Engineer: The target is bacterial ribose 5-phosphate isomerase B: MNIIIASDHAGYNLKENIKKNISKFNLNIKDVGCYSNDSVDYPVYAHKLIKEFTLNKYNFGILICGTGNGIAMTANKYKDIRAAVCWNNEIAKLVKKHNNANILCLPARFISLEMANKIINNFINSDFEGGRHLKRIKKINK

The starting binder is a nanobody, numbered sequentially along its chain: DVQLQESGGGLVQAGGSLRLSCAASGSTVSDLIMGWWRQAPGKEREFVARIFGGGSTNLADSVKGRFTISIDSAENTLALQMNRLKPEDTAVYYCFAFGSDLYWGQGTQVTVSS

All structures and binding outcomes here are computed predictions, not measurements.

The first variant changes the binder's Leu102 to Met in CDR3, where leucine rests against the target's Asn21 and Lys24. Is the predicted binding stronger or weaker?

Analyst: Weaker, and no reliable pose emerges. Methionine's longer, more flexible chain may fit less snugly than branched leucine. The starting design remains the template for further mutations.

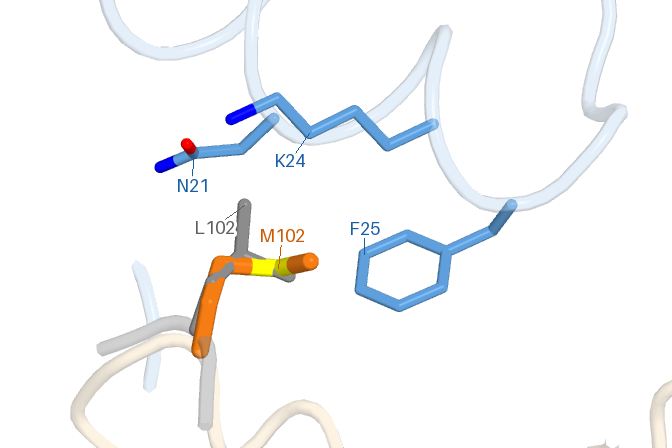
Leu102 to Met, with the old side chain gray, the new one orange and the target's Asn21, Lys24 and Phe25 blue. Each close-up shows one of several predicted models, with close polar atoms joined by dashes; a bond that most other predictions lack is treated as absent in the text.

Engineer: Ser30 in CDR1 grazes the target's Asn125. With Ser30 to Arg, how would the binder fare against the template?

Analyst: Likely better, so Arg30 joins the template. It also only grazes Asn125, and the contacts leave the gain unexplained.

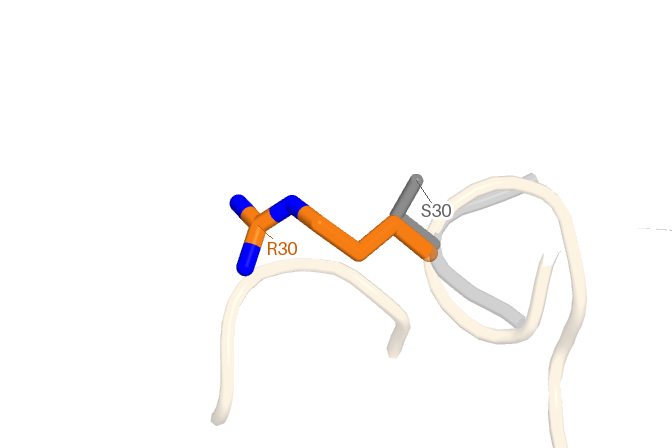
Ser30 to Arg, with no target residue near enough to be drawn.

Engineer: Leu32 in CDR1 lightly touches the target's Asn121 and Asn125. Is Leu32 to Phe likely to gain or lose affinity?

Analyst: Likely to lose a great deal, with no dependable pose, so leucine stays. It has so little contact to lose that I suspect the ring disturbs the loop's own packing.

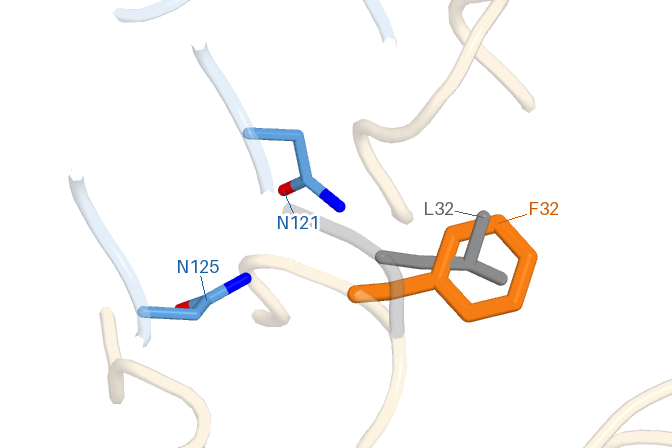
Leu32 to Phe, beside the target's Asn121 and Asn125.

Engineer: The binder's Asp31 brushes those same asparagines. Would you rate Asp31 to Glu as positive, negative or null for affinity?

Analyst: Null, most likely, and the template keeps aspartate. The longer side chain reaches the target's Lys93 to form a salt bridge, but an exposed charge pair may barely repay the cost of shedding water.

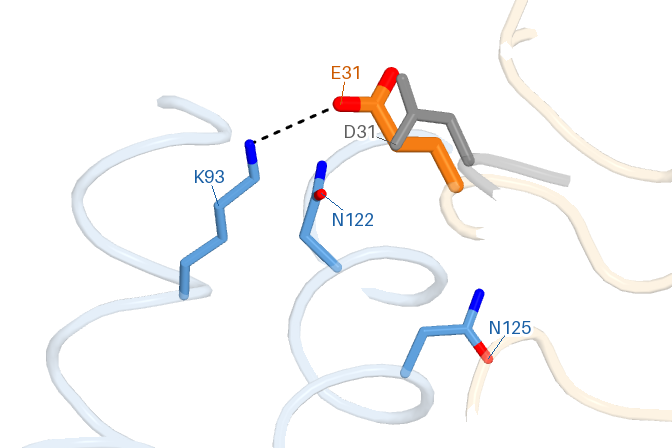
Asp31 to Glu, with the target's Lys93, Asn122 and Asn125.

Engineer: Gly99 in CDR3 makes a backbone hydrogen bond to the target's Asn121. Is Gly99 to Arg an improvement or a regression?

Analyst: A large predicted regression, and we drop it. The complex cannot be modelled confidently. Arginine may be unwelcome because it brings positive charge near the target's Lys118.

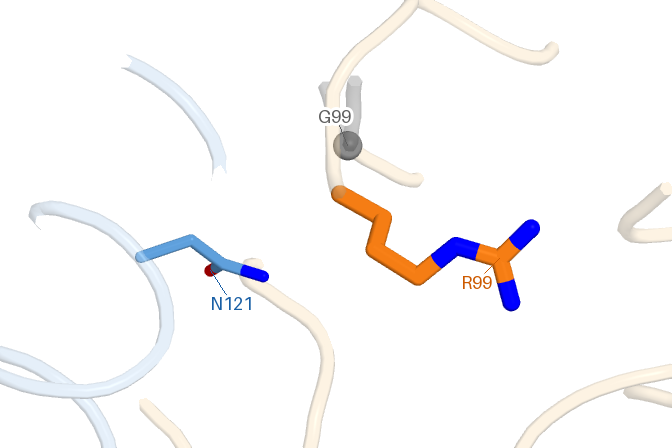
Gly99 to Arg, next to the target's Asn121.

Engineer: Back to the binder's Leu32, at the fringe of the target's Asn121 and Asn125. Does Leu32 to Ser give a stronger or weaker binder?

Analyst: Much weaker in the prediction, without a trustworthy pose. Both a larger ring and a small polar group fare badly here, suggesting that leucine's size and shape support CDR1. It stays.

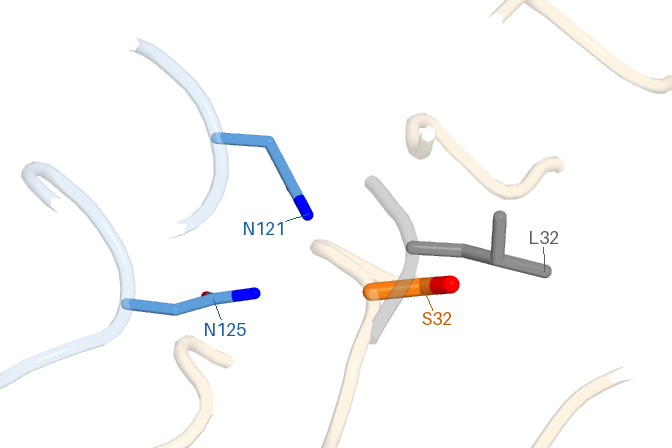
Leu32 to Ser, beside the target's Asn121 and Asn125.

Engineer: Ile33 in CDR1 sits against the target's Phe25, Asn121 and Ile124. How would Ile33 to Val compare with the template?

Analyst: Likely far worse, so we keep isoleucine. No convincing pose remains. Valine is just one carbon smaller, but that carbon may be needed to fill the hydrophobic space by Phe25 and Ile124.

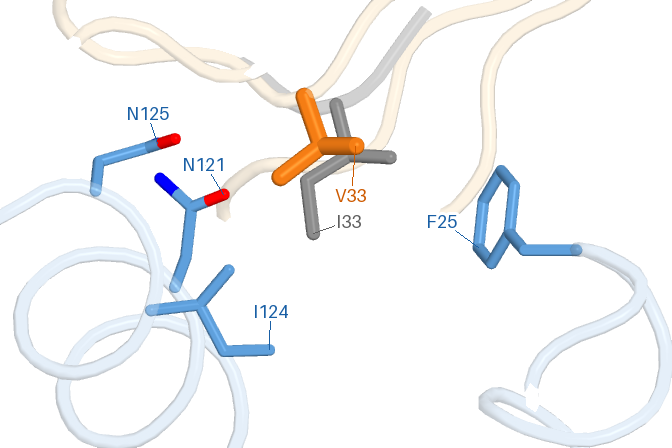
Ile33 to Val, with the target's Phe25, Asn121, Ile124 and Asn125.

Engineer: The backbone of Gly53 in CDR2 hydrogen-bonds to the target's Asn125. Should Gly53 to Gln gain or lose affinity?

Analyst: It is expected to lose heavily, and the binder's placement becomes uncertain. This close approach may leave no room for glutamine, or may need a backbone shape that favors glycine. Gly53 is retained.

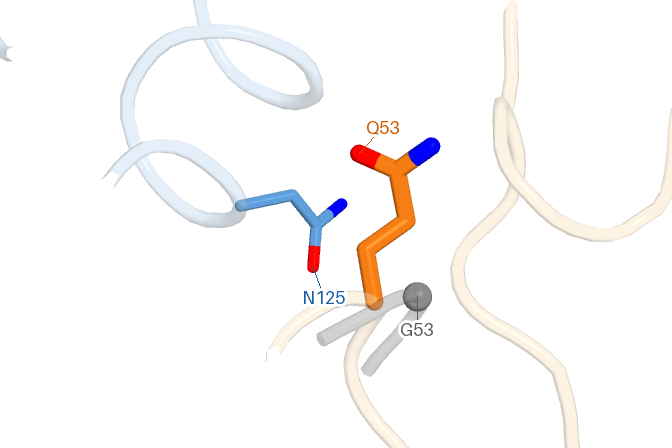
Gly53 to Gln, near the target's Asn125.

Engineer: Its neighbor Gly54 only skims the target's Asn125. Is Gly54 to Arg positive, negative or null?

Analyst: Positive, most likely, and Arg54 enters the template alongside Arg30. It hydrogen-bonds to the backbone of the target's Ile124, lies against Asn125 and forms a salt bridge with Asp127. The binder's Leu102 also picks up the target's Phe25. Arginine probably suits this helix end because it can reach both a backbone oxygen and the acidic loop beyond.

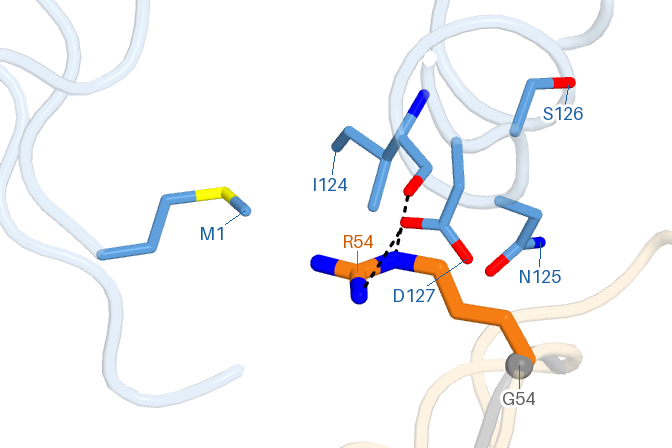
Gly54 to Arg, with the target's Met1, Ile124, Asn125, Ser126 and Asp127.

Engineer: Asn58 in CDR2 hydrogen-bonds to the target's Asn26. Is Asn58 to Arg an improvement or a regression?

Analyst: A predicted regression, so asparagine stays. Arginine gives up that bond and hardly touches the target's Asn26 and Asn28. The binder's Arg50 also loses its hydrogen bond to the target's Phe25 backbone, and Leu102 loses its Phe25 contact. The long side chain probably overshoots a partner that asparagine meets neatly.

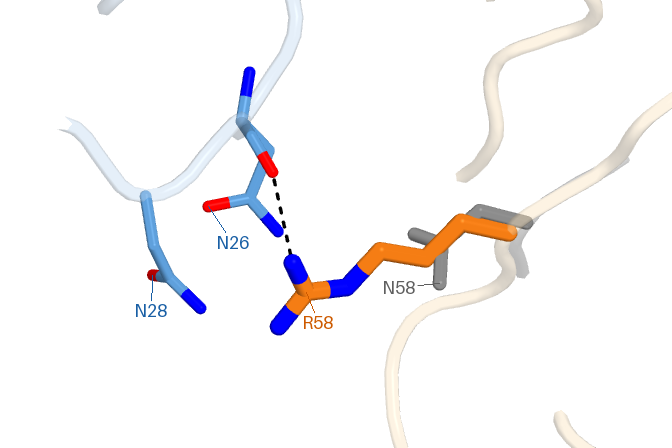
Asn58 to Arg, with the target's Asn26 and Asn28.

Engineer: The binder's Leu102 now contacts the target's Asn21, Lys24 and Phe25. Is Leu102 to Val stronger or weaker?

Analyst: Neither; predicted binding is comparable, and the template is unchanged. Valine keeps Asn21 and Lys24 but misses Phe25. A compact, branched hydrophobic group seems sufficient here.

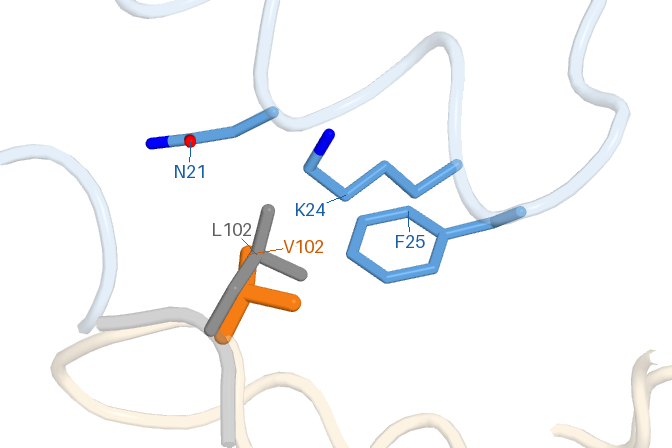
Leu102 to Val, with the target's Asn21, Lys24 and Phe25.

Engineer: In the current template, the binder's Gly99 makes only glancing contact with the target's Asn117, Lys118 and Asn121. How would Gly99 to Trp fare?

Analyst: Likely better, and Trp99 is carried forward. It settles against the target's Lys118, Asn121 and Asn122, although the binder's Leu102 slips off Phe25. A broad, neutral ring can cover the lysine's carbon chain and the flat amides, which may be why it helps where charged arginine hurt an earlier template.

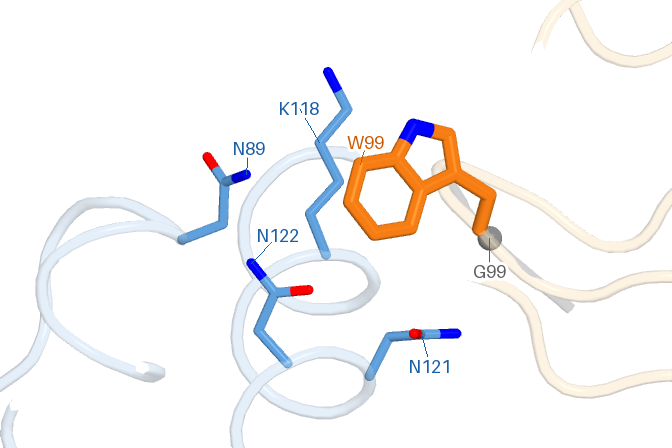
Gly99 to Trp, with the target's Asn89, Lys118, Asn121 and Asn122.

Engineer: Phe52 in CDR2 nestles against the target's Met1 and Ile124. Is Phe52 to Tyr likely to gain or lose affinity?

Analyst: Likely to lose a lot, so phenylalanine remains. Tyrosine keeps both contacts, and the binder's Arg50 and Leu102 gain contact with the target's Leu27 and Phe25 respectively, while Arg54 stops packing against Asp127. These shifts hardly explain so large a drop. Perhaps the hydroxyl is costly to bury in this nonpolar spot.

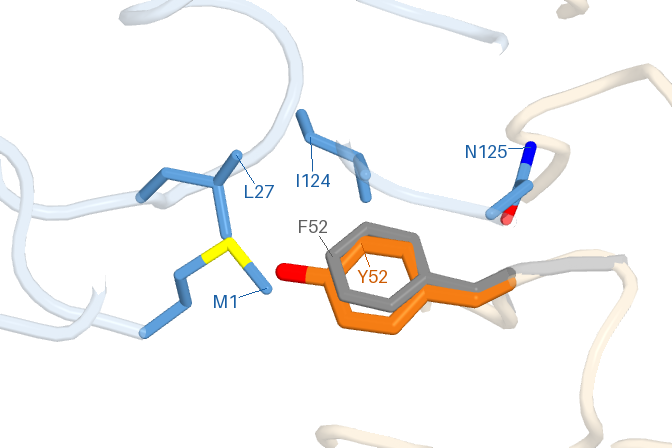
Phe52 to Tyr, with the target's Met1, Leu27, Ile124 and Asn125.

Engineer: The binder's Leu102 is back to touching the target's Asn21 and Lys24. How do you rate Leu102 to Pro?

Analyst: Strongly negative, most likely, with no credible pose, and we discard it. Proline restricts the backbone and removes its amide hydrogen, which could distort the end of CDR3.

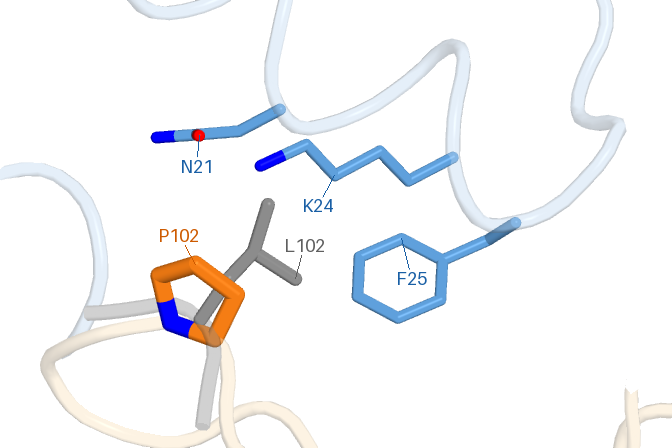
Leu102 to Pro, with the target's Asn21, Lys24 and Phe25.

Engineer: The binder's Trp99 covers the target's Lys118, Asn121 and Asn122. Is Trp99 to Ser an improvement or a regression?

Analyst: A regression, by the prediction, so tryptophan stays. Ser99 makes a backbone-to-backbone hydrogen bond with the target's Lys118, and the binder's Asp31 gains a backbone hydrogen bond to Asn121. Apparently these cannot replace the surface the ring buries.

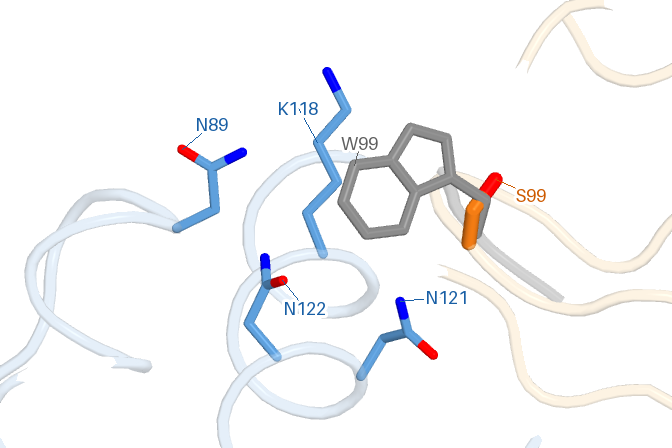
Trp99 to Ser, with the target's Asn89, Lys118, Asn121 and Asn122.

Engineer: Take the binder's Leu102 again, against the target's Asn21 and Lys24. Does Leu102 to Glu make a stronger or weaker binder?

Analyst: Weaker, the prediction says, and leucine is kept. Glutamate lies along the target's Lys24 and forms a salt bridge with it, and the binder's Phe96 gains contact with that lysine, but the Asn21 contact goes. The charge pair seems a poor trade for branched hydrophobic packing.

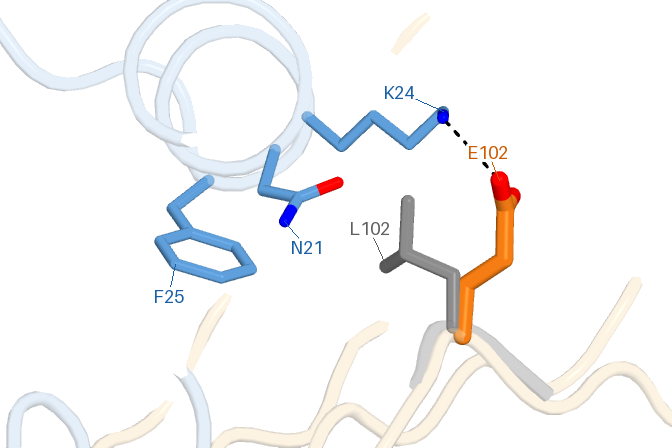
Leu102 to Glu, with the target's Asn21, Lys24 and Phe25.

Engineer: Which design is best overall?

Analyst: The one carrying Ser30 to Arg, Gly54 to Arg and Gly99 to Trp. It is predicted to bind far better than the start, with a confidently modelled interface: DVQLQESGGGLVQAGGSLRLSCAASGSTVRDLIMGWWRQAPGKEREFVARIFGRGSTNLADSVKGRFTISIDSAENTLALQMNRLKPEDTAVYYCFAFWSDLYWGQGTQVTVSS

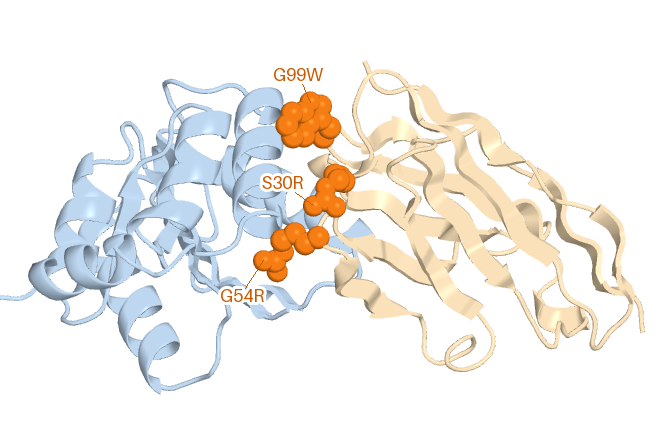
The whole final complex, with the target pale blue, the binder pale orange and the side chains that differ from the start as orange spheres.

Engineer: What does this target want from a binder?

Analyst: The predictions favor a close hydrophobic fit around the target's Phe25, Ile124 and Met1, supplied by the binder's Ile33, Phe52, Phe96 and Phe98. Even Val33 or Tyr52 carries a heavy predicted cost. Around that core, the binder's Trp37, Arg50 and Asn58 hydrogen-bond along the target's Lys24 to Asn26, with Phe47 resting on Asn26, while Gly53 and Ser100 use their backbones to hold Asn125 and Asn117.

At the edges, the predictions favor arginine at binder position 54 for the target's Asp127, a broad aromatic ring at 99 over Lys118, Asn121 and Asn122, and leucine or valine at 102 against Asn21 and Lys24. Arg30 is favored too, for no evident reason.

They argue against replacing the binder's Leu32 or Gly53, against arginine at 58 or 99, and against methionine, proline or glutamate at 102. A new salt bridge alone is no reason to keep a mutation: neither glutamate that reaches a target lysine improves predicted binding.